A tryptophan in one of the target's helices anchors this site, with side chains from both antibody chains gathered around it. The target is a DUF982 domain-containing protein from Chelativorans, and the binder is an antibody Fv. All structures and binding effects here are computed, not measured.

Target sequence: MKEKRWSEKVSVQGEGDIIFDIVSVRQAAEFLILHWPEAHSGSWKHVHAQTACLDVLEGKRDAEDARRAFLEAAEEAGILSS

Starting Fv, numbered sequentially along each chain: VH: EVQLVESGGGLVQPKGSLKLSCAASGFIMSLLQMNWVRQAPGKGLEWVARIRVKAKNYVTYYADSVKDRFTISRDDSQSMLYLQMNNLKTEDTAMYYCVRFDLGYWGQGTSVTVSS VL: DIQMTQSPASLSASVGETVTITCRASGNNKNDIAWFQQKQGKSPQLLVYNADYLMDGVPSRFSGSGSGTQYSLKINSLQPEDFGSYYCQHYSGTGLTFGGGTKLEIK

Co-folded model of the target and the binder:
Amino acid sequence: MKEKRWSEKVSVQGEGDIIFDIVSVRQAAEFLILHWPEAHSGSWKHVHAQTACLDVLEGKRDAEDARRAFLEAAEEAGILSS
Amino acid sequence: EVQLVESGGGLVQPKGSLKLSCAASGFIMSLLQMNWVRQAPGKGLEWVARIRVKAKNYVTYYADSVKDRFTISRDDSQSMLYLQMNNLKTEDTAMYYCVRFDLGYWGQGTSVTVSS
Amino acid sequence: DIQMTQSPASLSASVGETVTITCRASGNNKNDIAWFQQKQGKSPQLLVYNADYLMDGVPSRFSGSGSGTQYSLKINSLQPEDFGSYYCQHYSGTGLTFGGGTKLEIK
Repeated sequence: MKEKRWSEKVSVQGEGDIIFDIVSVRQAAEFLILHWPEAHSGSWKHVHAQTACLDVLEGKRDAEDARRAFLEAAEEAGILSS
Repeated sequence: EVQLVESGGGLVQPKGSLKLSCAASGFIMSLLQMNWVRQAPGKGLEWVARIRVKAKNYVTYYADSVKDRFTISRDDSQSMLYLQMNNLKTEDTAMYYCVRFDLGYWGQGTSVTVSS
Repeated sequence: DIQMTQSPASLSASVGETVTITCRASGNNKNDIAWFQQKQGKSPQLLVYNADYLMDGVPSRFSGSGSGTQYSLKINSLQPEDFGSYYCQHYSGTGLTFGGGTKLEIK
């Protein structure tokens, strides 16, 4: 239920060129579940990012580890917004 | 500690039915997709079914070999995953594993034998 | 969906040898390949994901490689505890596909 904020936002592109600024593990988990591009859904990096976020929410992993996993998945999916 | 404990296996005749259960603990199951994977004696691994989370309307996917005969379902309030198996065939004889979507955690399995 | 053709089906090797197990995917994938070890009587355990990422706690003598349609699991300096079956796996958006498996026997 906690936000579990991370140090630096990650900006990702959603549908309709809408930019999402992801600043917490909870927001990342929601984006991974609800807004992930279908063409990259279920890839290992997508799956790993979801697991990393879950581990942080359960107190088993550092939020920065989930941020790195989210970044790698978003890069693979081509949705990072610089 | 993450645990997945399957139950409900047994001996059943062809065309019979059986319902498998998996009790999940040590993680928030409601946030994750879940799978069933099976392994026939002396054979390899075969994916059976997957179910998504409530936010994705519990959408389900099935291997062609079990489609229209098996139904995967979940009860997030009880952290339970289920597999209803109908019209069983001898080819369904296998160890059935409950598996987290990341495939990093597997139960110990429950054995199903379909034999006359 | 993508089919995985794994070879060899069985392999016999001595402790200390290096072995390689291969998988061919029927279509191009984005390194969405994983490798599992299954010891007799036990559940499978994930060793490698995304083609070459080692799971925590997996000995460094294991390594994954490959891209496109060709993937390999290499085990350097084979140890007695490495005996068992190995499976490659592809995770697709709708389901999972496993290779046929490789039974590794230690001489």

That tryptophan, W44, meets heavy-chain L103 and light-chain A34, L46, Y49, N50 and Y91. The heavy chain also reaches target V47, Q50, T51, L54 and E58. Each trial alters the parent, meaning the best design so far.

Trial 1 makes the light-chain swaps N50W/Y91V. N50 rests against target W44 and K45, and Y91 against G42, W44 and V47. The predicted verdict is detrimental, and the parent stays. No reliable pose emerges; tryptophan may crowd its neighbors, or valine may be too short to fill the tyrosine's place.

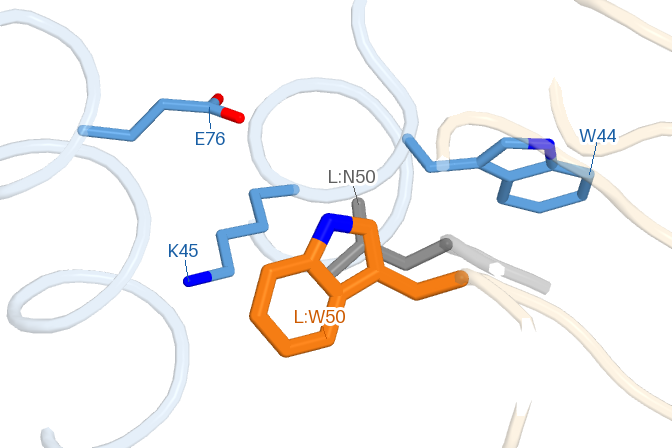
Light-chain N50W beside target W44, K45 and E76, with the old side chain gray, the new one orange and target residues blue. Throughout, dashed lines are the polar contacts of just the one model drawn; the description keeps to bonds found in a majority of the models.

Trial 2 tries light-chain Y53A/Q89R. Y53 grazes target K45 and E72, and Q89 grazes W44. Predicted engagement fades, and the swaps are dropped. The model cannot place the variant with confidence, and such light contacts explain little, though arginine may be awkward to house near W44.

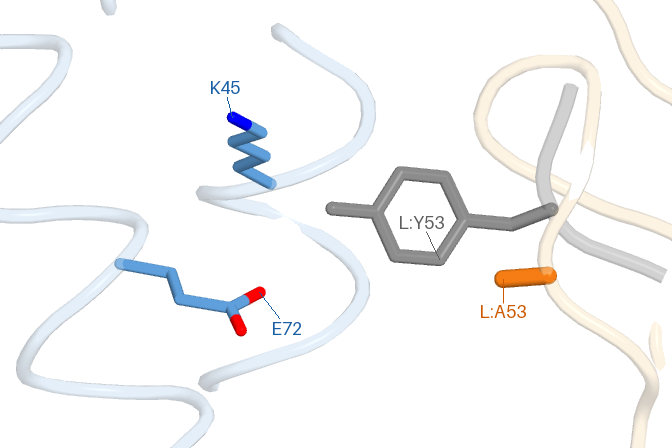
Light-chain Y53A beside target K45 and E72.

Trial 3 tests light-chain Y49W/G93Q. Framework residue Y49 lies against target W44 and H48 and hydrogen-bonds to the histidine, while G93 just reaches S41. Predicted recognition is far better, and the variant becomes the parent. W49 keeps both packing partners without the hydrogen bond, and Q93 settles against target S41. A broader ring or a side chain in place of glycine could each improve the fit, but their shares cannot be separated.

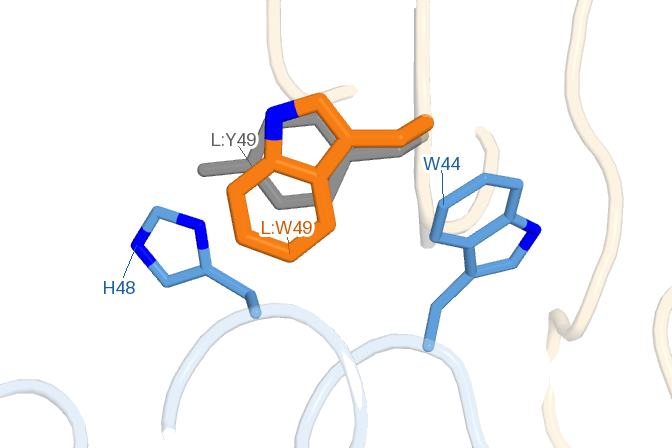
Light-chain Y49W beside target W44 and H48.

Trial 4 turns to heavy-chain L32G/R100A. L32 presses on target L54, and R100 brushes T51 and L54. The computed effect is strongly detrimental, so the parent stands. There is no dependable pose, but shortening both side chains plausibly uncovers the hydrophobic L54.

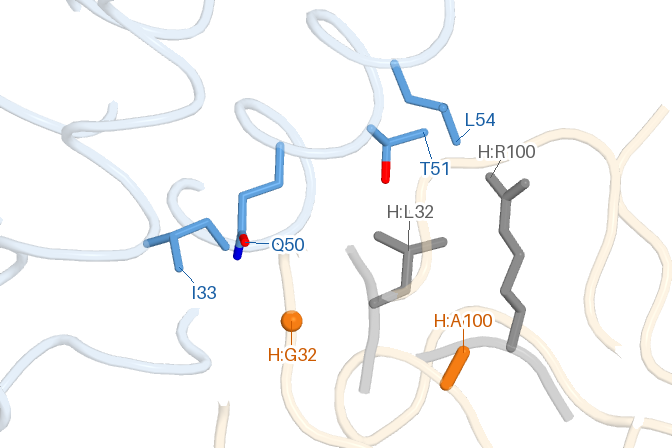
Heavy-chain L32G/R100A with target I33, Q50, T51 and L54.

Trial 5 makes heavy-chain K56R/F101P. K56 skims target I33, L34 and E38, while F101 covers V47 and Q50. Engagement is expected to fade sharply, and neither swap is kept. The pose shifts: R56 forms a salt bridge with target E38 and hydrogen bonds to S41 and the W36 backbone, and P101 meets V47 and T51. Light-chain D32 and N50 lose contacts with target W44, which suggests that the new bonds come at the anchor's expense.

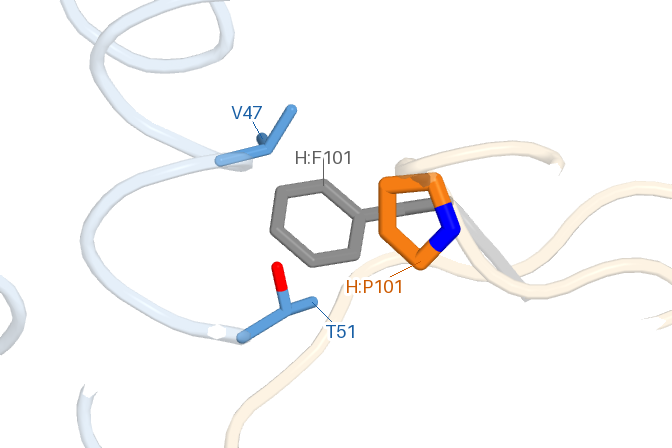
Heavy-chain F101P beside target V47 and T51, with the old binder laid onto the new pose.

Trial 6 introduces light-chain W49L/Y91N. W49 spans target W44 and H48, and Y91 contacts G42, W44 and V47. Modelled recognition is far poorer, leaving the parent in place. Both new residues still touch W44, and N91 hydrogen-bonds to the G42 backbone, but their packing on H48 and V47 is gone. Light-chain Y53 also loses a hydrogen bond to target E72. The smaller side chains probably cover too little of the helix.

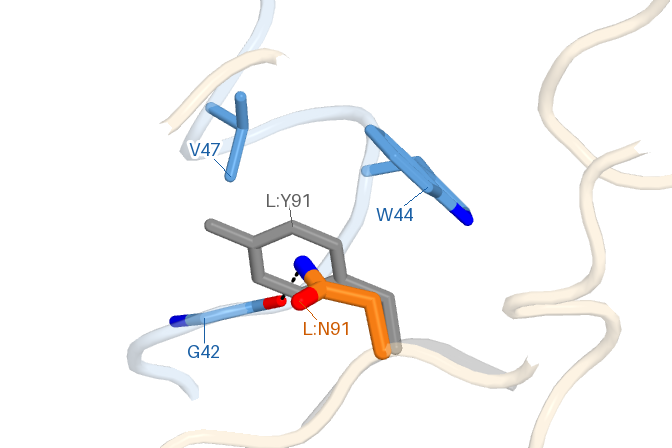
Light-chain Y91N beside target G42, W44 and V47.

Trial 7 combines heavy-chain I28Q with light-chain K30R/I33V. I28 grazes target M1 and E58, K30 hydrogen-bonds to H40, and light-chain I33 brushes W44. The predicted effect is inconsequential, so the parent is retained. R30 bonds to the backbone of target H40 and S41 and leans on S43 and E76, Q28 finds no lasting partner, and V33 stays marginal. Arginine may simply take over lysine's role as a hydrogen-bond donor.

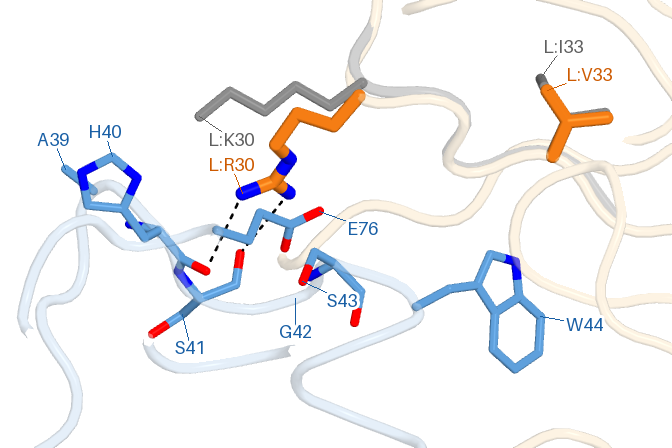
Light-chain K30R/I33V with target H40, S41, S43, W44 and E76.

Trial 8 pairs heavy-chain L32K with light-chain I33L. The old leucine lies on target L54, and the isoleucine hardly reaches W44. Predicted engagement falls steeply, and the pair is discarded. The Fv adopts a different pose in which neither new residue holds a contact. Lost packing on L54 may contribute, as may a disturbed light-chain loop.

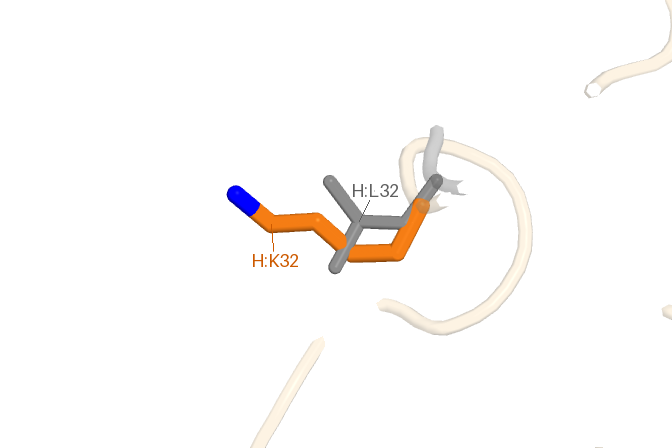
Heavy-chain L32K, with the old binder laid onto the new pose and no target residue near enough to draw.

Trial 9 joins heavy-chain I28T to light-chain Y91L. I28 lightly touches target M1 and E58, while Y91 sits against G42, W44 and V47. Computed recognition is better, and this becomes the parent. T28 hydrogen-bonds to target E58 through both backbone and side chain, and L91 keeps W44 and V47 covered. Heavy-chain L31, L32 and K56 gain packing on target L54, T51 and I33, respectively, although heavy-chain D102 loses its hydrogen bond to T51. A hydroxyl likely suits the glutamate while leucine preserves the hydrophobic contact, but neither swap is tested alone.

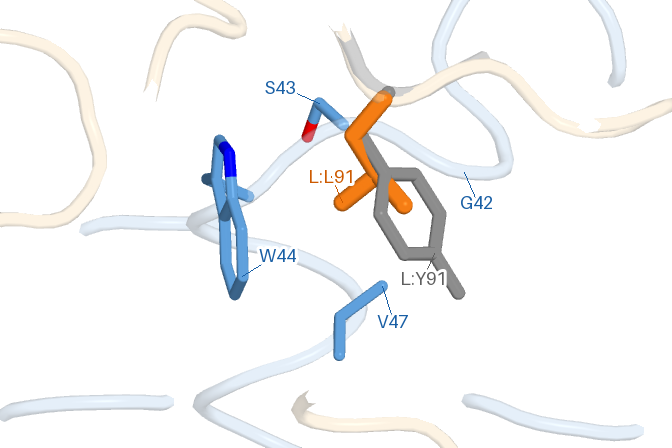
Light-chain Y91L beside target G42, S43, W44 and V47.

Trial 10 makes heavy-chain L32F and light-chain D32L/A34E. L32 contacts target T51 and L54, D32 touches S43 and bonds to the W44 backbone, and A34 abuts W44. The predicted verdict is strongly detrimental, and the parent stays. No trustworthy pose results. Leucine cannot supply aspartate's side-chain hydrogen bond, and glutamate may force a charge against the tryptophan ring.

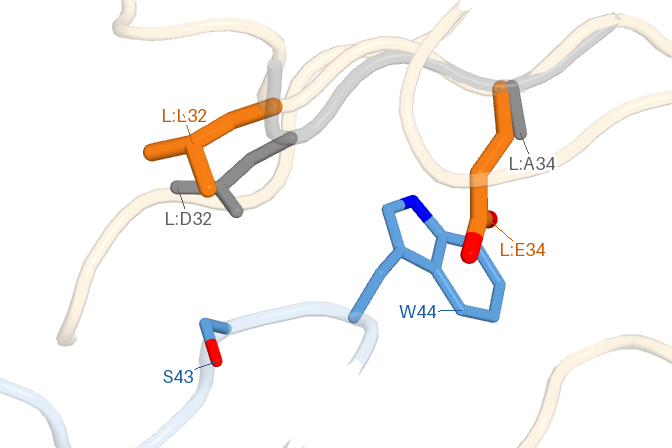
Light-chain D32L/A34E beside target S43 and W44, with the variant laid onto the parent's pose.

Trial 11 tests heavy-chain V53G with light-chain K30F. V53 skims target I33, and K30 hydrogen-bonds to H40. Engagement is predicted to weaken greatly, so both are set aside. Neither new residue keeps a steady contact. The heavy chain gains some contacts but loses those from its G26, F27 and T28 backbone to target K60, L54 and E58. Phenylalanine's inability to donate a side-chain hydrogen bond may be part of the cost.

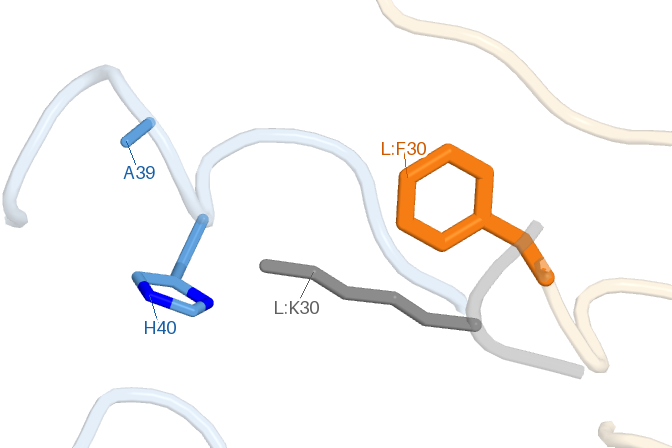
Light-chain K30F beside target A39 and H40.

Trial 12 couples heavy-chain D102L with light-chain W49H. D102 rests on target T51, and W49 on W44 and H48. Predicted recognition is much poorer, and the parent holds. With the pose uncertain, one possible reason is that the smaller, more polar histidine covers the target's two rings less well.

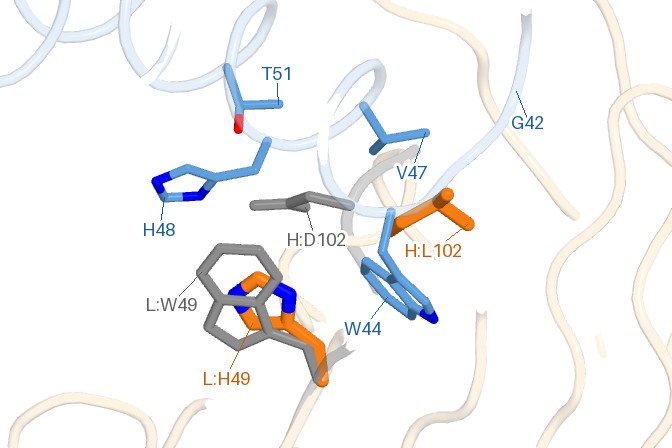
Heavy-chain D102L and light-chain W49H with target W44, V47, H48 and T51, the variant laid onto the parent's pose.

Trial 13 tries heavy-chain R100Y with light-chain K30L. R100 lies at the fringe of target T51, L54 and D55, and K30 bonds to H40. The computed verdict is heavily detrimental, and nothing carries forward. The model settles on no clear pose. Removing two positive charges may hurt near acidic target residues, and leucine cannot replace lysine's hydrogen bond.

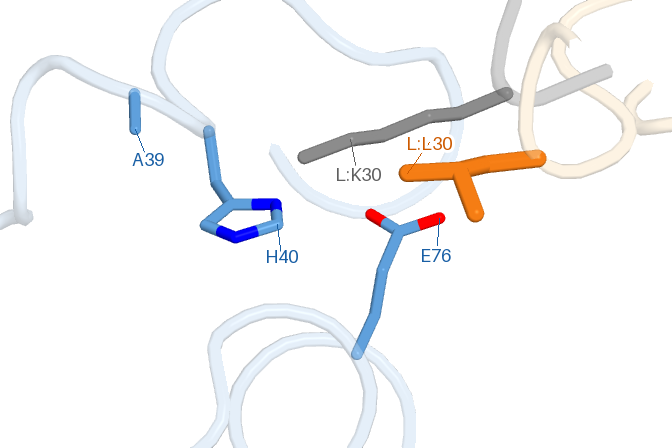
Light-chain K30L beside target A39, H40 and E76.

Trial 14 makes heavy-chain F101V and light-chain N50L. F101 covers target V47, and N50 touches W44 and K45. Modelled engagement drops markedly, so the parent remains. V101 still meets V47, but L50 keeps only K45. Heavy-chain R52 and K56 gain salt bridges to target E38, while heavy-chain L31 leaves L54 and light-chain Y53 releases E72. Added salt bridges apparently do not repay the lost fit.

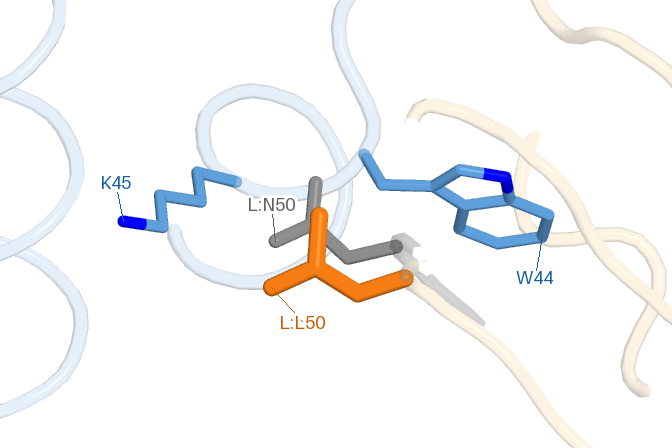
Light-chain N50L beside target W44 and K45.

Trial 15 introduces heavy-chain L31K and light-chain L91D. L31 lies against target L54, and L91 against W44 and V47. Predicted recognition is far poorer, and the swaps are dropped. No firm pose is available, but both put charge against nonpolar surface, where shedding water is likely to be costly.

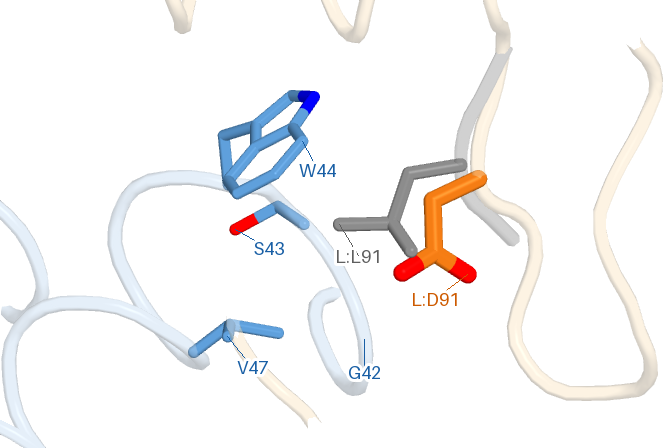
Light-chain L91D beside target G42, S43, W44 and V47, with the variant laid onto the parent's pose.

Trial 16 combines heavy-chain L32R/G104A with light-chain W49Y. L32 touches target T51 and L54, G104 has no stable contact, and W49 spans W44 and H48. The predicted verdict is beneficial, and the variant becomes the parent. R32 keeps the packing on target L54 and adds salt bridges to D55 and E58. Y49 holds both rings, A104 stays off the target, and heavy-chain F27 and K56 lose their packing. Arginine plausibly fits because its stem covers the leucine while its tip reaches the acids, though the gain belongs to the three swaps together.

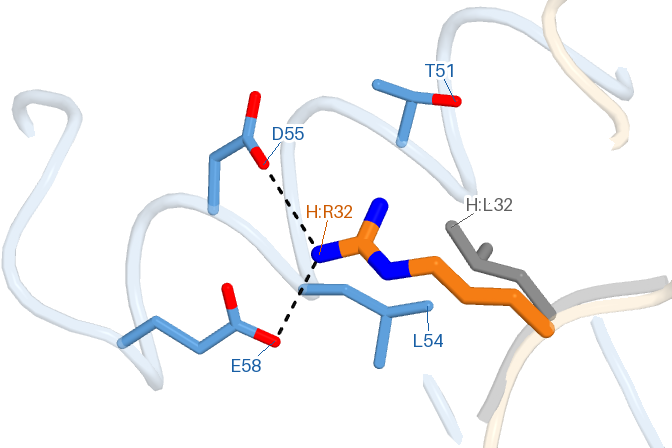
Heavy-chain L32R beside target T51, L54, D55 and E58.

This variant is the best overall and is predicted to bind far better than the start, with a confidently modelled interface. It carries heavy-chain I28T/L32R/G104A and light-chain Y91L/G93Q, with light-chain position 49 back at tyrosine.

Final Fv: VH: EVQLVESGGGLVQPKGSLKLSCAASGFTMSLRQMNWVRQAPGKGLEWVARIRVKAKNYVTYYADSVKDRFTISRDDSQSMLYLQMNNLKTEDTAMYYCVRFDLAYWGQGTSVTVSS VL: DIQMTQSPASLSASVGETVTITCRASGNNKNDIAWFQQKQGKSPQLLVYNADYLMDGVPSRFSGSGSGTQYSLKINSLQPEDFGSYYCQHLSQTGLTFGGGTKLEIK

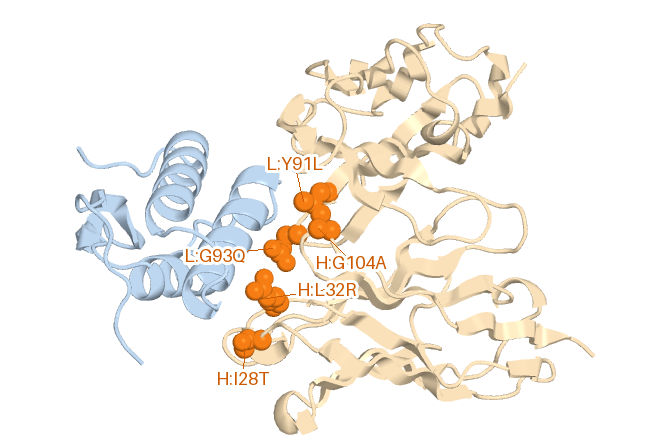
The final complex, with the target pale blue, the binder pale orange and side chains that differ from the start as orange spheres.

The predictions favor a binder that encloses target W44 and covers neighboring V47 and H48. On the light chain, that means tyrosine or tryptophan at 49, leucine or another sizeable hydrophobic residue at 91, and retention of the small A34 and N50. Heavy-chain F101, D102 and L103 extend the cover as far as target T51. Around this core, hydrogen bonds run from light-chain K30, D32 and Y53 to target H40, the W44 backbone and E72, and arginine appears tolerable at light-chain 30. Farther along the helix, the models prefer heavy-chain L31 on target L54, T28 bonded to E58, and R32 spanning L54, D55 and E58.

Because the swaps come in groups, the cautions are inferences. The predictions disfavor acidic or short side chains at light-chain 91, charge at light-chain 34 or heavy-chain 31, and nonpolar residues at light-chain 30. They give no support to lysine as a stand-in for arginine at heavy-chain 32, or to outlying salt bridges gained at the expense of the packing around target W44.